# Reading a minibinder interface on small nuclear ribonucleoprotein E

A phenylalanine sits on a strand of small nuclear ribonucleoprotein E, its greasy ring just ahead of two acidic residues. This eukaryotic protein, part of the spliceosome's Sm ring, is the target for our 87-residue helical minibinder.

Target sequence: MAYRGQGQKVQKVMVQPINLIFRYLQNRSRISVWLYEQVNMRIEGCIIGFDEYMNLVLDDAEEVHMKTKNRKPLGRIMLKGDNITLLQSVSN

Starting binder: SPSPPDEEERDSRVMRKVAERLEKHDAELADIFRRIANSNDPEEILRLMDRFEELAPRRLKSRRGKKIARYASMLFSMIREEARKMQ

This is the structural model for those sequences.
Amino acid sequence: MAYRGQGQKVQKVMVQPINLIFRYLQNRSRISVWLYEQVNMRIEGCIIGFDEYMNLVLDDAEEVHMKTKNRKPLGRIMLKGDNITLLQSVSN
Amino acid sequence: SPSPPDEEERDSRVMRKVAERLEKHDAELADIFRRIANSNDPEEILRLMDRFEELAPRRLKSRRGKKIARYASMLFSMIREEARKMQ
Repeated sequence: MAYRGQGQKVQKVMVQPINLIFRYLQNRSRISVWLYEQVNMRIEGCIIGFDEYMNLVLDDAEEVHMKTKNRKPLGRIMLKGDNITLLQSVSN
Repeated sequence: SPSPPDEEERDSRVMRKVAERLEKHDAELADIFRRIANSNDPEEILRLMDRFEELAPRRLKSRRGKKIARYASMLFSMIREEARKMQ
């Protein structure tokens, strides 16, 4: 009874995968990028583009050092898809 | 000024190219991916993404196949995140 169909409202609104991906990019969602064979540093940034090889363009990117918590600004960068193991939303 | 619809065309091109890459490795997974990309039914999309992620680790064992599976998982993650925000 308490849970009854809020999902139906979302399901009726534009749910084509292309539109959802487009909204993700337009929202400049900030993500954390885990790198292959790199456990001590991650890249964070606002995803603003990608291609069919999962090369990513990140804006306002930072190196985040996991042990020291230091952040090094990188500006706008491209990450090669071959080096990416995981994408994670930076949700607060 | 009017905004052209070429953004939709560009986004469709990436999804099509991913399916083409996937086809070289597994035709069934490529068909599942195409169904996801072209569906207007959110419940079908979610089911197909789950099925893709269930099958892909068993079907795509080469290094190149694993890279394509990770790429598809990235796209599915973006789709799920936006769908969740709309609820």

That phenylalanine is target F50, and binder helices 1 and 4 both reach it. Every structure and binding outcome here comes from prediction, with nothing measured. Each trial mutates the parent, meaning the best design so far, and is compared with it.

## Trial 1: D11I and S12A

How do D11I and S12A affect affinity?

Result: Predicted affinity rises sharply, and this variant becomes the parent.

On binder helix 1, D11 meets only target I18, whereas isoleucine reaches I18, I21 and F22. Binder position 12 grazes I18 either way, and binder E8 gains a hydrogen bond to target N19. Replacing a charge beside a hydrophobic patch probably helps, though the mutations are not tested separately.

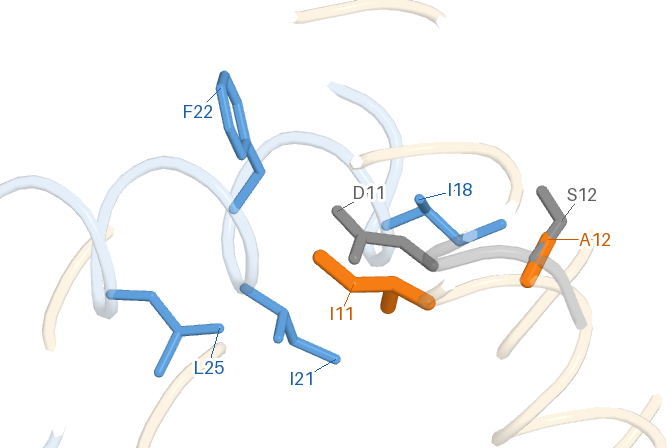
D11I and S12A, with old side chains gray, new ones orange, and target I18, I21, F22 and L25 blue. Only one of the repeated predictions is pictured each time, with dashes for its possible hydrogen bonds; a bond that most other predictions lack is treated as absent in the text.

## Trial 2: Y71F

Does Y71F make the complex less stable?

Result: No, it is predicted to become more stable, and F71 carries forward.

On binder helix 4, tyrosine lies against target F50, D51, E52 and M54 and hydrogen-bonds to the D51 backbone. Phenylalanine keeps F50 and M54. Perhaps that bond never repays the cost of taking the hydroxyl out of water.

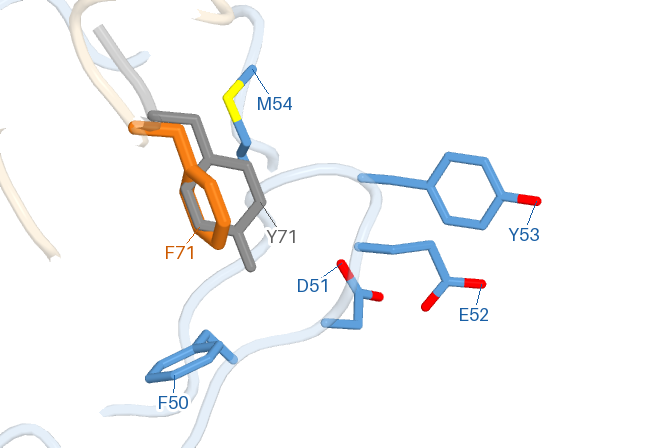
Y71F with target F50, D51, E52, Y53 and M54.

## Trial 3: D41S

Suppose D41S is introduced. What happens to binding?

Result: Little change is predicted, so the parent stays.

D41, in a binder loop, only brushes target V15, and serine makes no lasting contact. There seems to be little to lose.

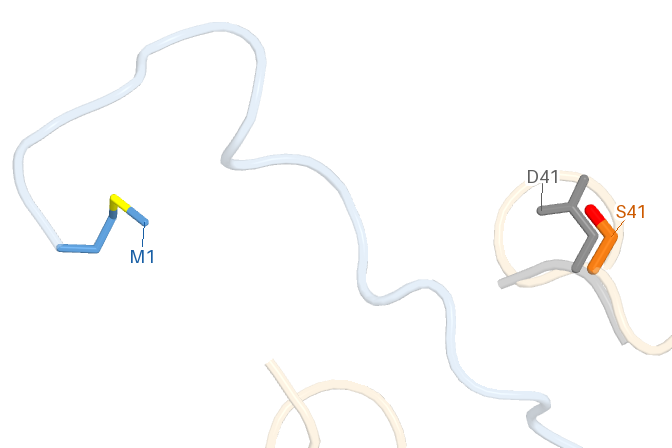
D41S with target M1.

## Trial 4: E82L

Which way does affinity move with E82L?

Result: Downward, by prediction. The parent keeps E82.

This helix 4 glutamate rests against target L20, R23 and Y24 and hydrogen-bonds to N27. Leucine preserves the packing but cannot form the bond, which likely explains the drop.

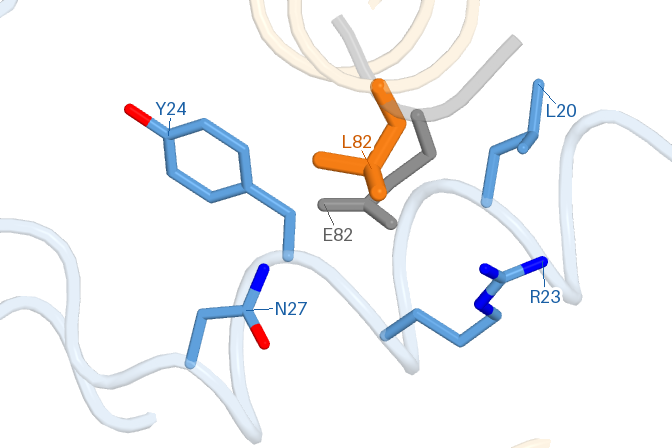
E82L with target L20, R23, Y24 and N27.

## Trial 5: E82Y

Up, down or flat: how does E82Y affect binding?

Result: Down in the model, and the parent stands.

Tyrosine keeps target L20 and R23 but loses Y24 and the N27 bond. Its hydroxyl can form hydrogen bonds, but the rigid ring probably cannot place it where glutamate's carboxylate sits.

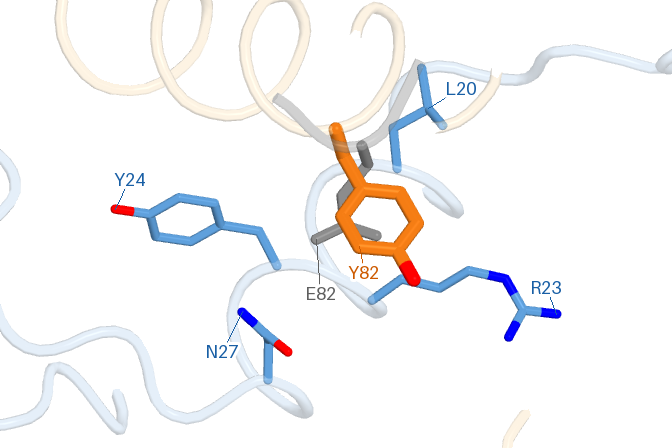
E82Y with target L20, R23, Y24 and N27.

## Trial 6: R10L, A12Y, L75W and M78S

What do R10L, A12Y, L75W and M78S do to affinity?

Result: Predicted affinity falls steeply, and none is kept.

On binder helix 4, L75 and M78 both cover target I21 and F50, with M78 also reaching Y24. In the variant the binder shifts: W75 meets target P17 and I18, and S78 hydrogen-bonds to the L87 backbone. Binder L10 loses arginine's bond to the F50 backbone, while Y12 leans on target I18. Disrupted hydrophobic packing is a plausible cause, but no single mutation can be blamed.

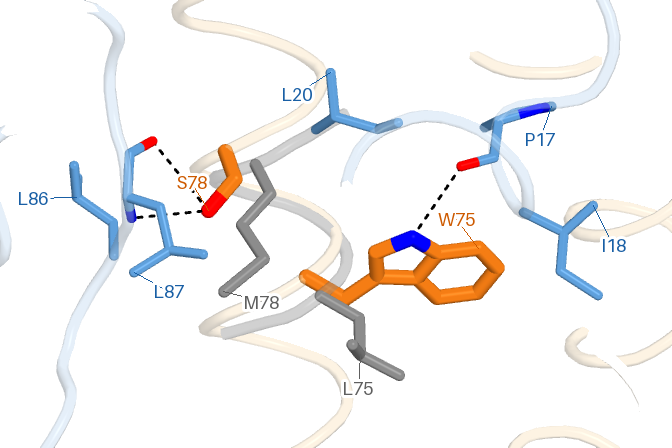
M78S and L75W with target P17, I18, L20, L86 and L87, the old binder laid onto the new pose.

## Trial 7: N40R and F71I

Do N40R and F71I destabilize the complex?

Result: No, computed stability is about the same. The parent stays.

The binder repositions, with I71 leaving target F50, keeping M54 and reaching L56, G81 and I84. In the binder loop, R40 settles against target V15, which asparagine only skims. The new contacts may offset the lost ones.

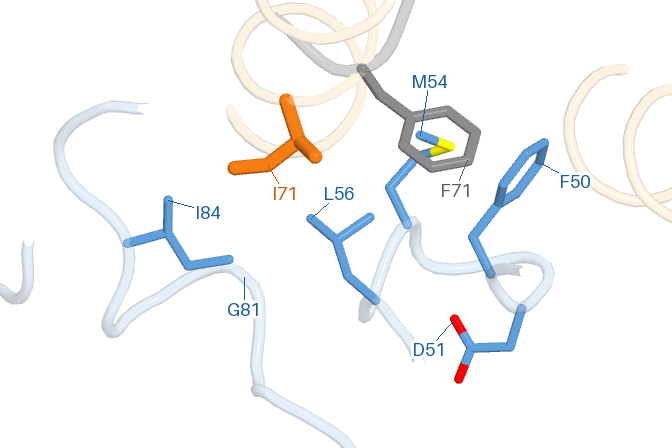
F71I with target F50, D51, M54, L56, G81 and I84.

## Trial 8: A12F and E82W

Suppose the binder carries A12F and E82W. What happens to binding?

Result: It is expected to weaken, so both are dropped.

Binder F12 makes fuller contact with target I18, but W82 loses target Y24 and the N27 bond. That echoes the other replacements of E82, although A12F may contribute.

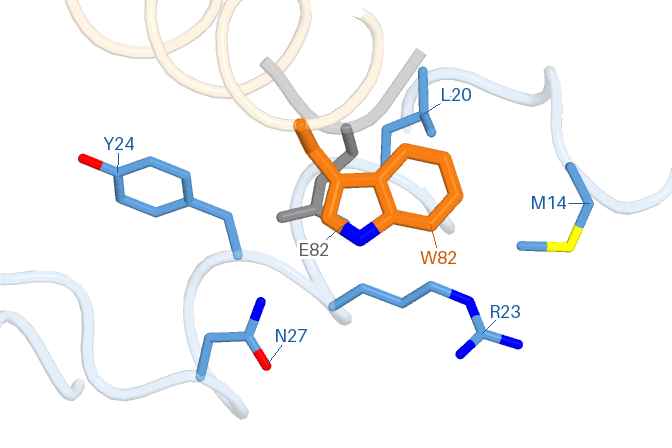
E82W with target M14, L20, R23, Y24 and N27.

## Trial 9: R70L

Which direction does R70L move affinity?

Result: Upward in the prediction, giving a new parent.

On binder helix 4, arginine touches target T85 and hydrogen-bonds to the I84 backbone. Leucine gives up the bond and nestles against M54, I84 and T85. A compact, uncharged side chain seems to suit this largely nonpolar surface.

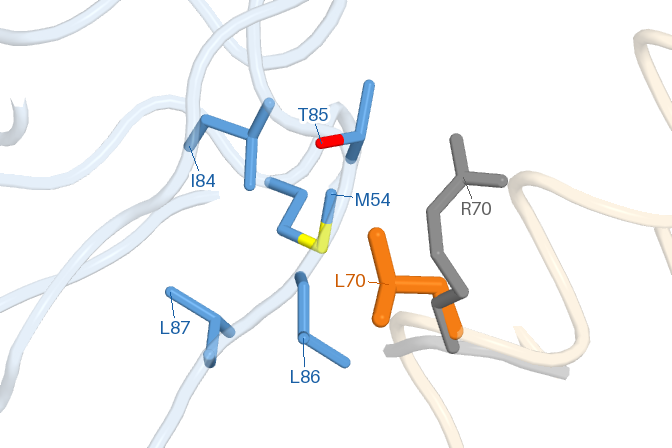
R70L with target M54, I84, T85, L86 and L87.

## Trial 10: Q87Y

Is binding up, down or flat with Q87Y?

Result: Flat, as modelled. The parent is unchanged.

The binder's last residue has no stable contact as glutamine and merely grazes target V13 as tyrosine. It is probably too peripheral to matter.

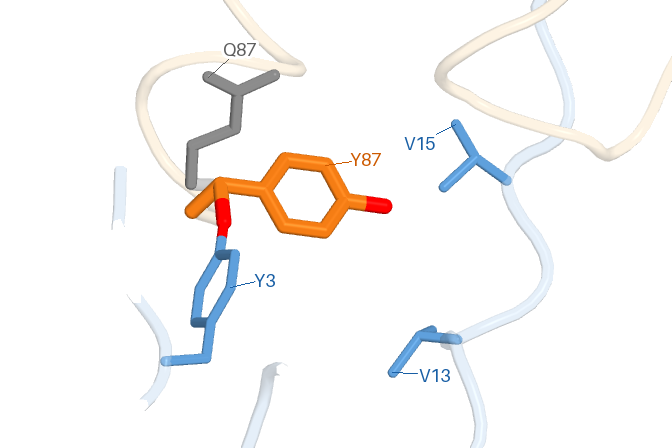
Q87Y with target Y3, V13 and V15.

## Trial 11: V14A, K67L, E81Q and A83I

How does affinity respond to V14A, K67L, E81Q and A83I?

Result: No discernible effect is predicted, and the parent stays.

Binder A14 loses target D51, and L67 gives up lysine's salt bridge to target D82. Meanwhile, binder Q81 adds a hydrogen bond to target S89, and I83 rests on target L20. These changes may cancel, or each may matter little.

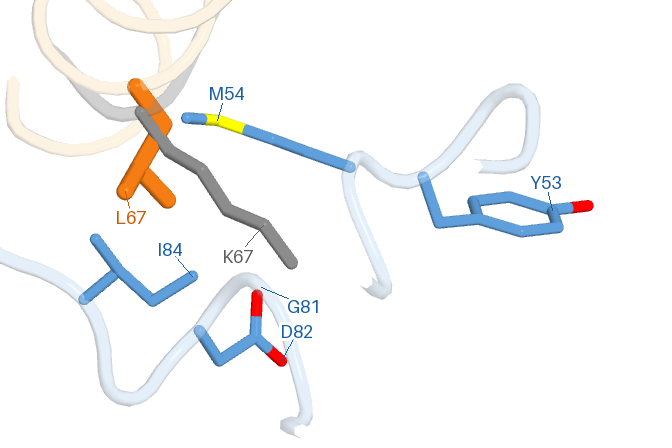
K67L with target Y53, M54, G81, D82 and I84.

## Trial 12: E8K, F71H, M74N and E81D

Do E8K, F71H, M74N and E81D make the association less stable?

Result: Yes, far less stable by prediction. None carries forward.

The binder shifts, with H71 retaining only target M54 and N74 losing target F50 and L56. Binder K8 gives up packing against target I18 and F22, and D81 leaves target Y24. Putting polar groups at the hydrophobic center is a likely cost, though the effects cannot be separated.

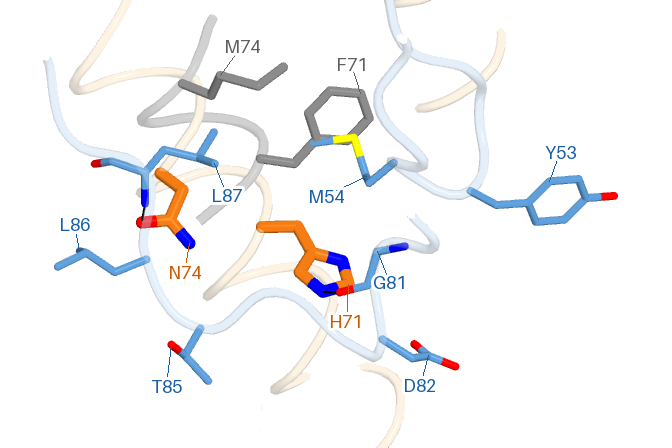
F71H and M74N with target Y53, M54, G81, D82, T85, L86 and L87.

## Trial 13: S39V

Suppose we introduce S39V. What becomes of binding?

Result: The model suggests little change, so S39 stays.

Serine and valine at this binder loop position both just skim target P17 and Q16, so the extra hydrophobic surface probably goes unused.

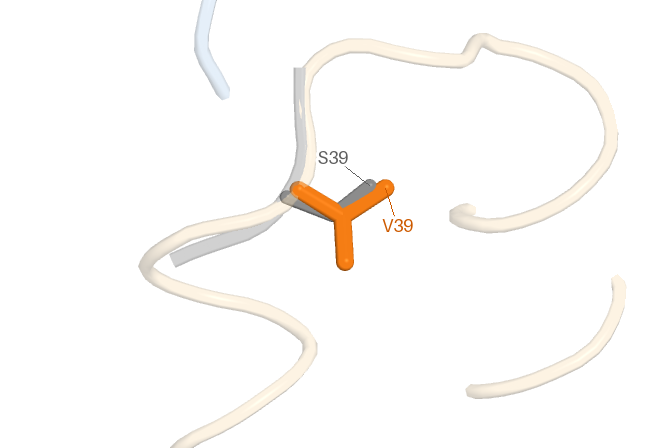
S39V, with no target residue close enough to draw.

## Trial 14: V14I, A37T, P42A and K67H

Where does affinity go with V14I, A37T, P42A and K67H?

Result: Predicted affinity moves upward, and all four enter the parent.

On binder helix 3, A42 keeps target V15 and adds a backbone-to-backbone hydrogen bond with V13, perhaps because alanine has the amide hydrogen that proline lacks. Binder H67 trades the salt bridge with target D82 for contact with M54 and a bond to the G81 backbone. Binder I14 keeps valine's partners, and T37 remains marginal. The credit belongs to the set.

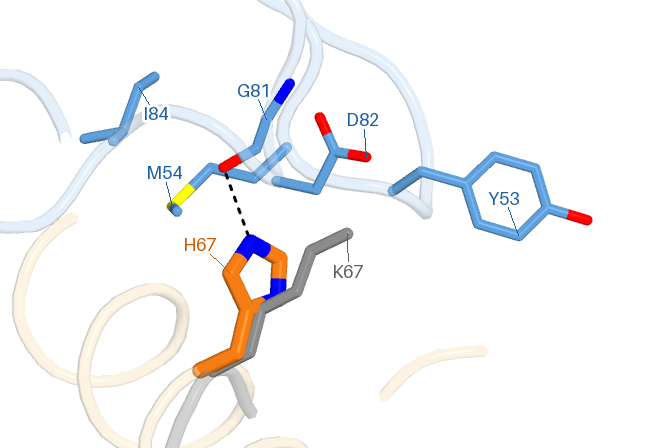
K67H with target Y53, M54, G81, D82 and I84.

## Trial 15: R10M, I11K, M15R and R63V

Up, down or flat: what do R10M, I11K, M15R and R63V do to binding?

Result: Far down, by prediction. The parent stands.

In the parent, I11 and M15 together cover target I18, I21, F22 and F50. Binder R10 bonds to the F50 backbone, and R63 brushes target D82. The variant cannot be placed reliably, so there are no new contacts to interpret. Positive charges facing the hydrophobic patch are a reasonable suspect.

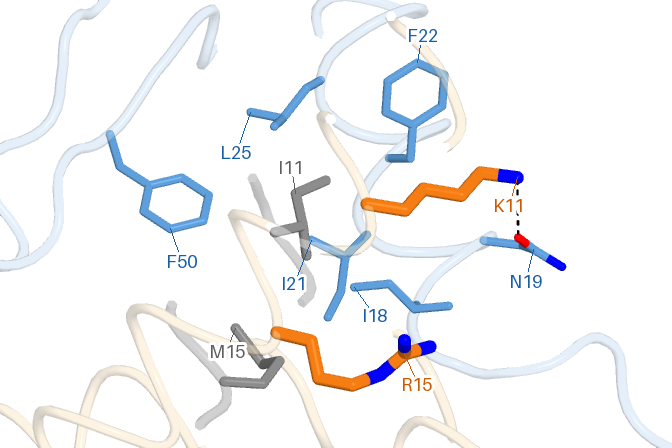
I11K and M15R with target I18, N19, I21, F22, L25 and F50.

## Trial 16: K17V, D41L, A42L and E81L

What effect do K17V, D41L, A42L and E81L have on affinity?

Result: Computed affinity is essentially unchanged, and the parent stays.

Binder V17 still meets target E52, and L42 preserves the backbone bond to target V13. Binder L41 loses a salt bridge with target K12 but adds contact with M14, while L81 slips away from target Y24. These positions appear tolerant, at least in combination.

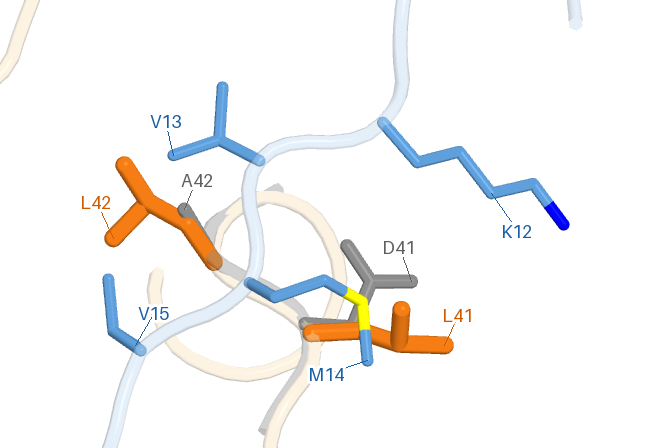
A42L and D41L with target K12, V13, M14 and V15.

## The best design

The trial 14 variant ranks highest, with a confidently modelled interface and far better predicted binding than the start. It carries D11I, S12A, V14I, A37T, P42A, K67H, R70L and Y71F.

Final binder: SPSPPDEEERIARIMRKVAERLEKHDAELADIFRRITNSNDAEEILRLMDRFEELAPRRLKSRRGKHIALFASMLFSMIREEARKMQ

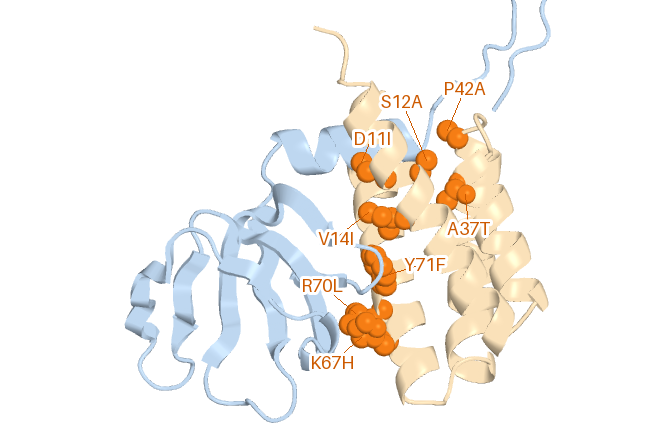
The final complex, with the target pale blue, the binder pale orange and side chains that differ from the start as orange spheres.

## What this target wants

The predictions favor a hydrophobic face spanning two patches. Binder I11, M15, M78 and I79 cover the target helix around I18, I21 and F22. Binder I14, L70, F71, M74 and L75 cover the region around target F50 and M54. Leucine at 70 and phenylalanine at 71 have the clearest support, since each improves predicted binding alone.

Around that face, the predictions favor specific hydrogen bonds, especially from glutamate at binder position 82 to target N27. Backbone pairing between binder position 42 and target V13 and a histidine at binder position 67 also look useful, though that evidence comes from a group of mutations.

They disfavor leucine or aromatic residues at binder position 82. The steepest predicted losses come from combinations that put charges at 11 and 15, polar residues at 71 and 74, or tryptophan at 75 with serine at 78. Extra hydrophobic bulk at peripheral binder positions 39 and 87 brings no predicted gain.